Biochemist: The site we want to cover, on a bacterial PilZ domain-containing protein, mixes charged, polar and greasy side chains. How does an 84-residue minibinder make up for the water it displaces?

The target is: MSKDPTEKMTEEKRQESRSTQIQNYRVEIKLVGEPIYQFRVVDVSSKGAGLLVNENSRFLKKIEVGQVVDADFISPQGSNPSGLYQAEIRHITQADESRYKGLRLVGIRIREKLIQA

The starting binder is: MSERNDLYDLFIIIFKDLGIERVRELFSEAGAKKAYDEIVKAFRLRLATFSFDPESEEFYASKKINGTERRYVFSVTDIEELLQ

Predicted structure:
């Protein structure tokens, strides 16, 4: 049982500006009786997205896993998802600290697209 | 784009021009009213309100759109990441 993980190379696998591709991809989350919260999204797909939320944000005290919210996706180039969806909070975890210090990752599952008001 | 994102875009412009640290200093030293006056003067704003909560590190902005007040919350960390 040897031991230490040994070789660390300079980690460059996720180097590139991943944030460049998702820059300006944002979502507005509507909670009843609350201000509209706007967050950047990461790892977005037709099935879900991650929200980068400040670890001290009051938003984290107002949601819980399993909660369904309205999410209005603001896509910079019209990519889907775009527009208003019903979404479910799936998990709240630590964001990658090497890149997103002081952030939580809130994972949402995208459900039905909603009719615009 | 439609007008529903104009407050977000406005905040981005403000933070790009003043820098997040300068905006924090205004709220720390001068209080919300003076910080608001500095920002309004610098960017010729109308009918918008600002505030900053140092505990949550979140900015609040509101504006009336079509007679309805929309209130937005912007985290400092998210803005810092966006501005890099």
């Amino acid at each position: 049982m040897s031991k230490d993980p040994t070789e660390k190379m300079t980690e460059e696998k996720r180097q590139e500006s991943r944030s460049t591709q998702i820059q300006n991809y944002r979502v507005e989350i509507k909670l009843v009786g609350e201000p509209i919260y706007q967050f950047r999204v990461v790892d977005v797909s037709s099935k879900g997205a991650g929200l980068l939320v400040n670890e001290n944000s009051r938003f984290l005290k107002k949601i819980e896993v399993g909660q369904v919210v309205d999410a209005d996706f603001i896509s910079p180039q019209g990519s889907n998802p775009s527009g208003l969806y019903q979404a479910e909070i799936r998990h709240i975890t630590q964001a990658d600290e090497s890149r997103y210090k002081g952030l939580r990752l809130v994972g949402i599952r995208i459900r039905e697209k909603l009719i615009q008001a | 784009m439609s007008e529903r994102n104009d407050l977000y875009d406005l905040f981005i412009i403000i933070f790009k021009d003043l820098g997040i640290e300068r905006v924090r200093e205004l709220f720390s030293e001068a209080g919300a009213k003076k910080a608001y006056d500095e920002i309004v003067k610098a960017f010729r704003l109308r009918l918008a309100t600002f505030s900053f909560d140092p505990e949550s590190e979140e900015f609040y902005a509101s504006k009336k759109i079509n007679g309805t007040e929309r209130r937005y919350v912007f985290s400092v960390t998210d803005i810092e990441e966006l501005l890099q």

Structural biologist: We can follow it one round of mutations at a time. Nothing here has been made or assayed; structures and binding effects alike are predictions. Each variant is compared with the parent sequence, the best so far. Residues are the binder's unless I assign them to the target.

Biochemist: Assume E58->R is introduced. Is binding predicted to drop?

Structural biologist: Yes, it is. This reverses a charge on the second strand, but neither version docks convincingly, so contacts cannot explain it.

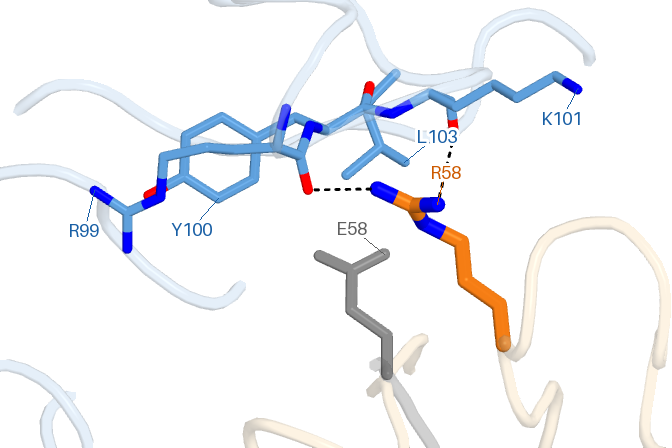
E58->R near target R99, Y100 and K101, the old binder laid onto the new pose, with the old side chain gray, the new orange and target residues blue. Throughout, dashed lines are the polar contacts of just the one model drawn; the text follows the consensus of the predictions, so the two can differ.

Biochemist: Would Y72->I, T77->Q and L82->R together make a stronger or weaker candidate?

Structural biologist: Neither, by prediction. Changing the third strand and last helix this way leaves the placement uncertain, and the parent stays.

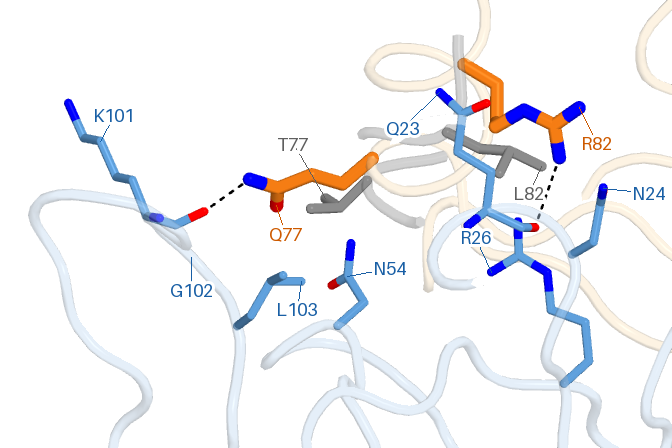
T77->Q and L82->R with target N24, R26 and N54.

Biochemist: What happens to affinity with E58->V, R70->G and L82->D?

Structural biologist: Predicted affinity falls, still without a reliable pose. Valine and glycine each remove a charged strand side chain and aspartate adds a charge to the last helix, but their effects cannot be separated.

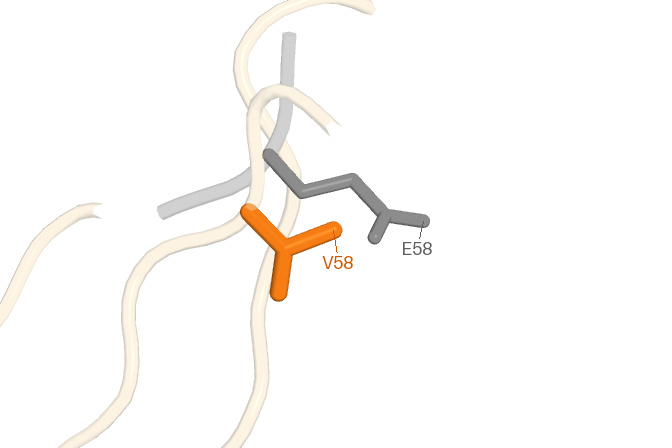
E58->V, the old binder laid onto the new pose, with no target residue close enough to draw.

Biochemist: Which direction does binding move with L45->K?

Structural biologist: Sharply upward in the prediction, and this becomes the parent. A credible pose appears, yet K45, on the third helix, makes no consistent target contact. Replacing a greasy side chain with a charged one may favor the fold or discourage a competing arrangement, but that is inference.

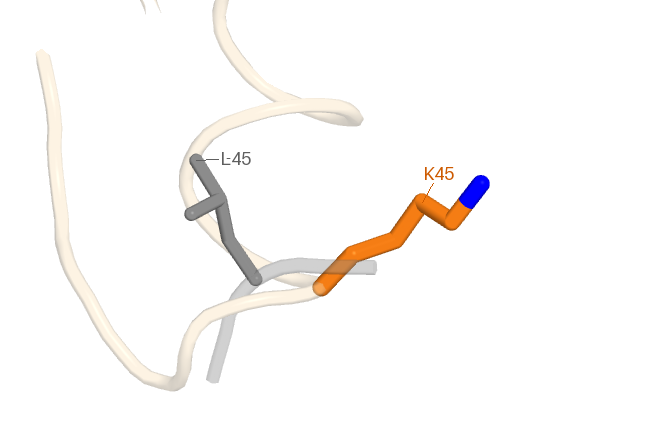
L45->K, the old binder laid onto the new pose, with no target residue close enough to draw.

Biochemist: Does the variant with R4->K, R71->H and D78->S outperform that parent?

Structural biologist: No, it is predicted to do far worse, and the pose becomes unreliable. In the parent, R4 forms a salt bridge with target D72, and D78 another with target R40. R71 rests on target P35 and hydrogen-bonds, backbone to backbone, with target I36. Any of these could matter.

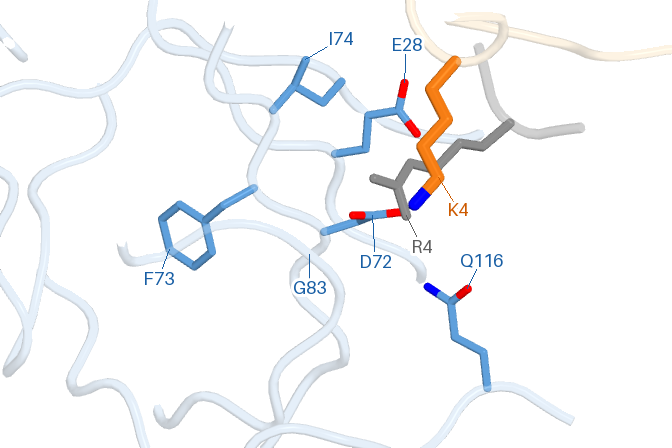
R4->K with target E28, D72 and I74.

Biochemist: Suppose we make D53->N. Should binding drop?

Structural biologist: Yes, a drop is predicted. D53, on the first strand, forms a salt bridge with target R58, which the neutral asparagine only grazes. New hydrogen bonds to target N54 and R40 apparently don't make up for the lost charge.

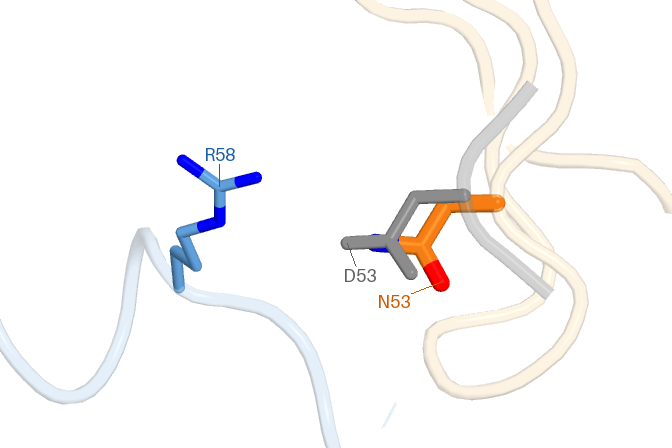
D53->N with target R58.

Biochemist: Is a binder with R4->K, E58->W and R71->N stronger or weaker?

Structural biologist: Much weaker, by prediction, with no trustworthy pose. Besides altering R4 and R71 again, it puts a bulky ring where E58 lies against target S57 and hydrogen-bonds to it. No single mutation can be blamed.

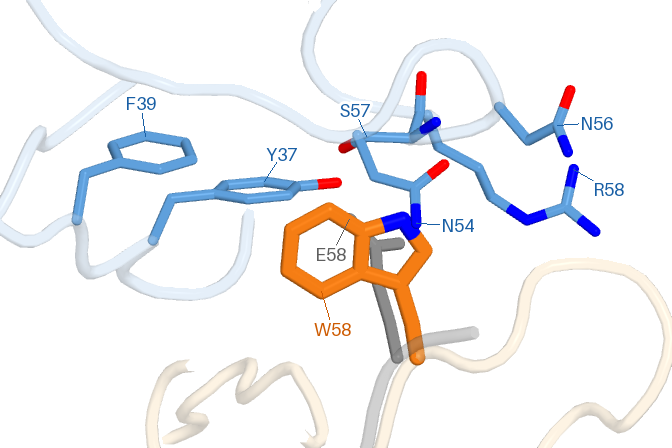
E58->W, the variant laid onto the earlier pose, with target Y37, S57 and R58.

Biochemist: What does Y8->D do to affinity?

Structural biologist: Computed affinity falls. Y8, on the first helix, lies against target R26 and Q38. Aspartate gains a salt bridge and a hydrogen bond with them, respectively, but sits near the negative target E28. The pose shifts and R4 loses its bridge, which may outweigh the gains.

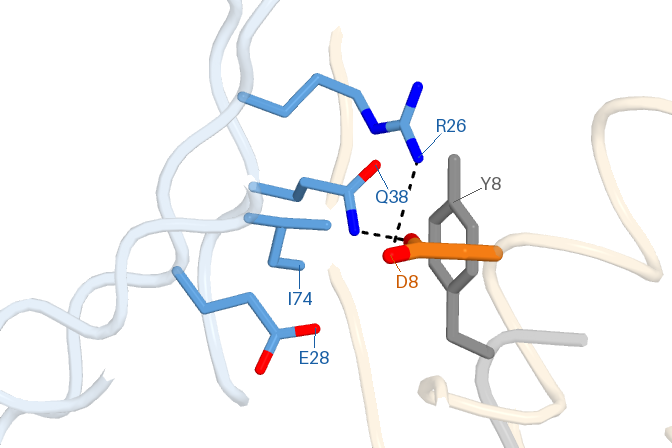
Y8->D with target R26, E28 and Q38.

Biochemist: Which way does N5->L move binding?

Structural biologist: Downward, in the model. N5, in the opening loop, brushes target R26 and I74. Leucine finds no lasting contact and the pose shifts. Despite new backbone hydrogen bonds from S56 and E57 to target N54, we keep the parent.

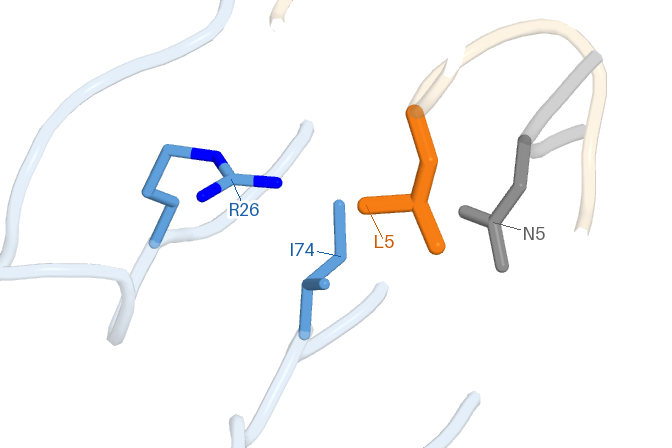
N5->L with target R26 and I74.

Biochemist: Does R4->K alone beat the parent?

Structural biologist: No, predicted binding is on par, so R4 stays. Lysine preserves the bridge to target D72, though it approaches the positive target K30. The earlier collapses therefore probably involved the accompanying mutations.

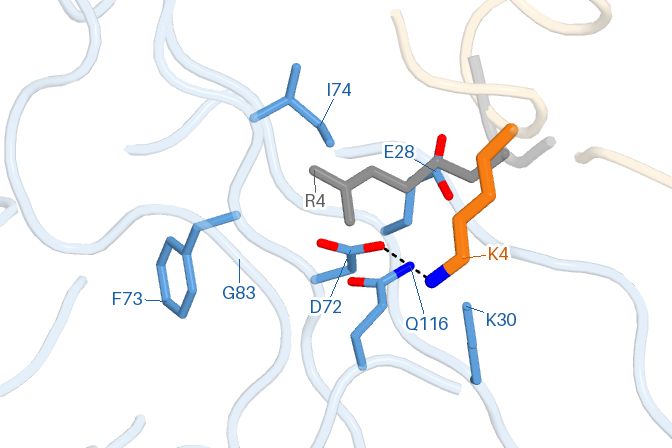
R4->K with target K30 and D72.

Biochemist: Assume N5->W instead. Is a drop expected?

Structural biologist: Yes. Tryptophan gives up asparagine's light contacts, and D78 loses its bridge to target R40. As with leucine, added hydrophobic bulk seems to find nowhere to settle.

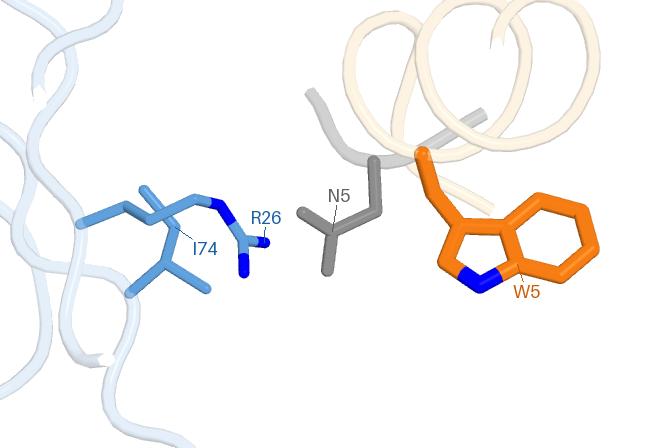
N5->W with target R26 and I74.

Biochemist: Would Y8->R be a stronger or weaker candidate?

Structural biologist: Weaker, the prediction says. Arginine still touches target R26, but puts like charges together and loses tyrosine's packing on target Q38. With opposite charges nearby on the target, either sign at position 8 may meet repulsion.

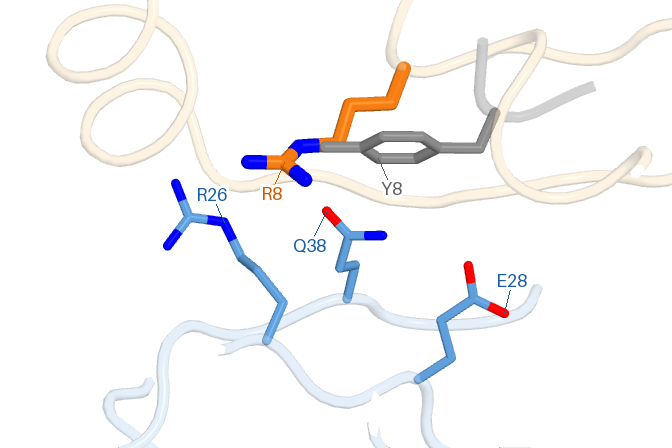
Y8->R with target R26, E28 and Q38.

Biochemist: What happens to affinity with E58->Y?

Structural biologist: Predicted affinity falls steeply, and the pose is no longer dependable. This isolates position 58. Every replacement so far has removed the acid and come in a poorer variant, suggesting that glutamate suits the spot beside target S57 and R58.

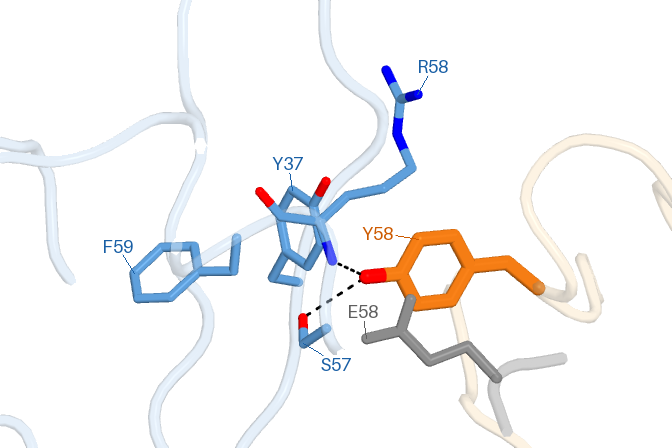
E58->Y with target Y37, S57 and R58.

Biochemist: Where does binding go with Y8->Q, Y72->F and F74->N?

Structural biologist: It stays flat in the model, so the parent stands. Q8 trades tyrosine's packing for hydrogen bonds to target R26, Q38 and D72, and N74 adds one to target Q38. But F72 keeps only target I36, losing target E28 and Q38, and E81 loses its bridge to target R40. Gains and losses may cancel.

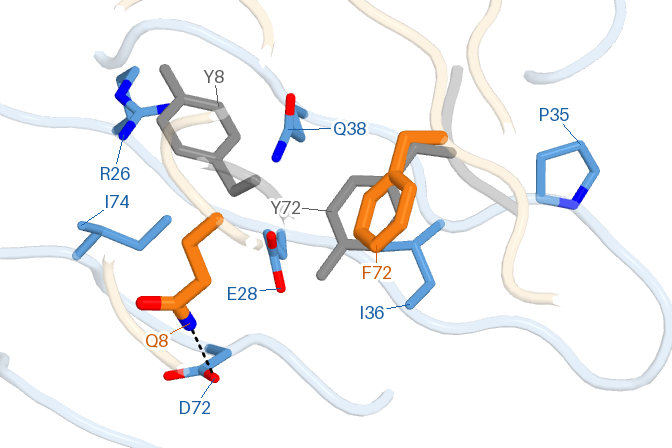
Y8->Q and Y72->F with target R26, E28, I36 and Q38.

Biochemist: Does S75->Q outperform the parent?

Structural biologist: Yes, it is predicted to, and we carry it forward. Serine, on the third strand, makes no regular target contact. The longer glutamine nestles against target F39, V53 and N54 and hydrogen-bonds to the backbone of target L52 and N54. E57 and T77 also gain hydrogen bonds to target N54. Reach combined with an amide tip seems to be what helps.

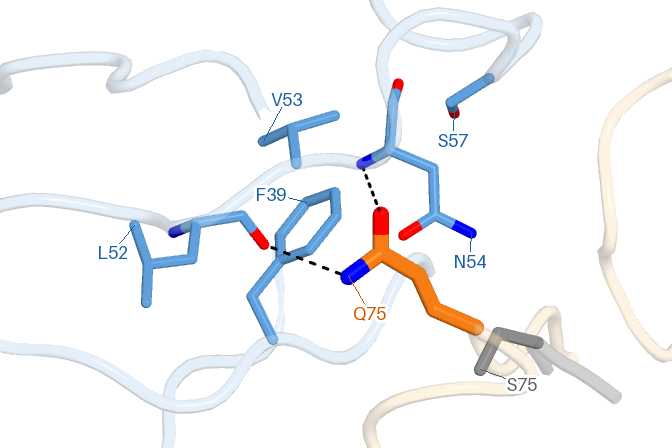
S75->Q with target F39, L52, V53 and N54.

Biochemist: Suppose R24->S comes next. Is binding predicted to drop?

Structural biologist: Yes. Neither side chain, on the second helix, holds on to the target. Y72 stops packing against target E28, so the effect may be indirect, but the cause is unclear.

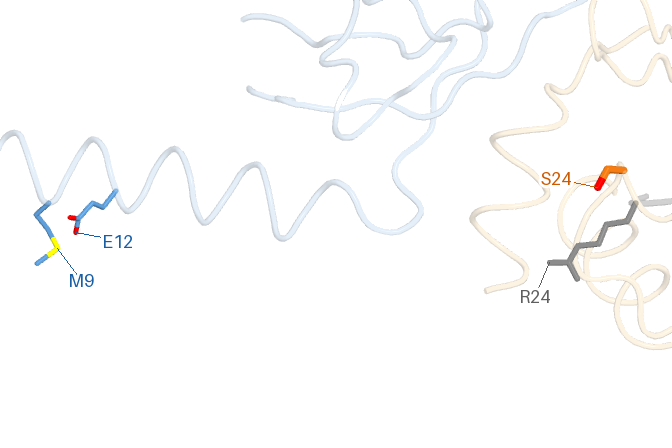
R24->S with target M9 and E12.

Biochemist: Would Y72->R, F74->Y and L82->E be stronger or weaker?

Structural biologist: Stronger, by prediction, giving a new parent. R72 turns tyrosine's hydrogen bond with target E28 into a salt bridge and keeps the packing on target I36. Y74 settles against target Q38, which phenylalanine only skims, and E82 just reaches target N24, though E57 loses its backbone bond to target N54. The new bridge is a plausible contributor, but the credit belongs to the set.

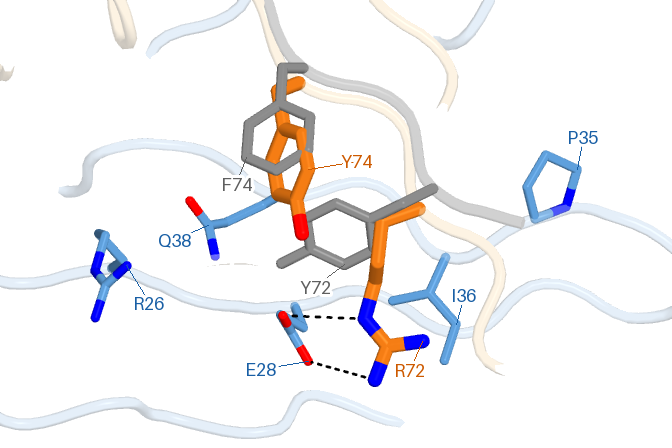
Y72->R and F74->Y with target E28, I36 and Q38.

Biochemist: What does E57->Q do to affinity?

Structural biologist: Predicted affinity holds steady, so E57 stays. Acid and amide alike only brush target N54 from the second strand, so this charge seems to matter little.

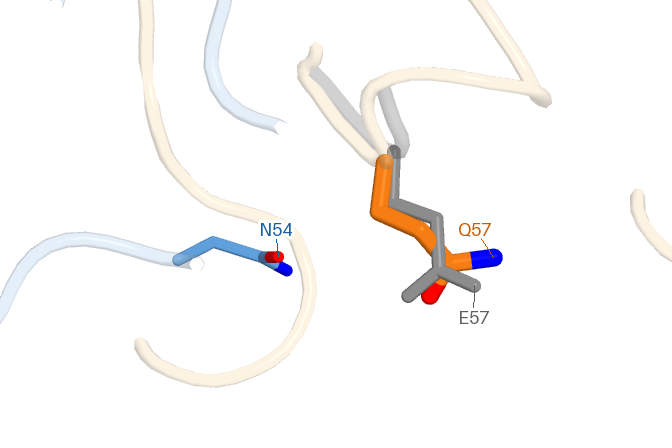
E57->Q with target N54.

Biochemist: And which direction with E55->S?

Structural biologist: Neither; modelled binding is level, and the parent stays. This loop position loses its bridge to target R58, E81 loses its bridge to target R40, and Y8 leaves target R26. E82 gains a bridge to target R26, perhaps compensating.

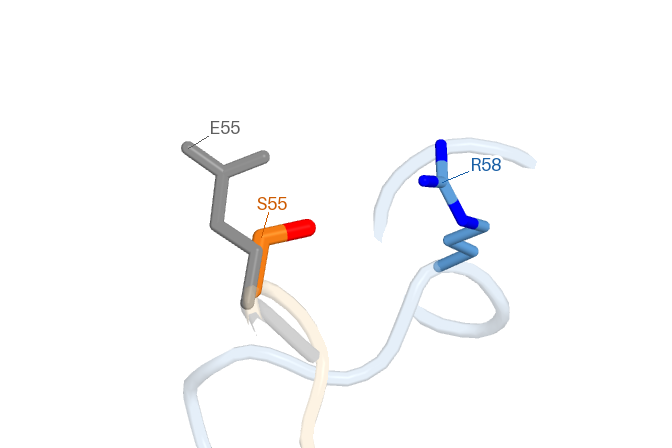
E55->S with target R58.

Biochemist: Which design comes out best overall?

Structural biologist: The one carrying L45->K, S75->Q, Y72->R, F74->Y and L82->E, predicted to bind far better than the start.

Its sequence is: MSERNDLYDLFIIIFKDLGIERVRELFSEAGAKKAYDEIVKAFRKRLATFSFDPESEEFYASKKINGTERRRVYQVTDIEEELQ

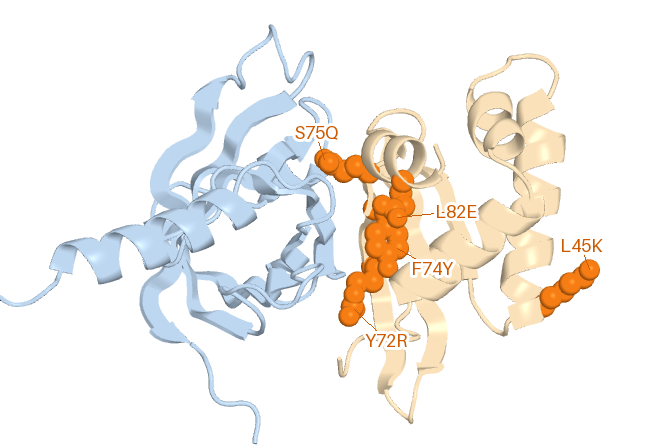
The final complex, target pale blue and binder pale orange, with side chains that differ from the start as orange spheres.

Biochemist: So what does this target want from a binder?

Structural biologist: The predictions favor a strand that pairs with the target's own, with R71 and V73 bonding to the backbone of target I36 and Q38 and packing around target P35 and Y37. Along it they favor a long amide at 75 and, as part of a set, arginine at 72 facing target E28 and tyrosine at 74 against target Q38.

Around that strand, acids meet the target's arginines: D53 and the more dispensable E55 at target R58, and D78 and E81 at target R40. E58 holds target S57, and position 8 suits a neutral side chain that can pack or hydrogen-bond. Away from the interface, lysine is favored over leucine at 45, and arginine over serine at 24. The predictions argue against removing the acids at 53 and 58, placing either charge at 8, or adding hydrophobic bulk at 5.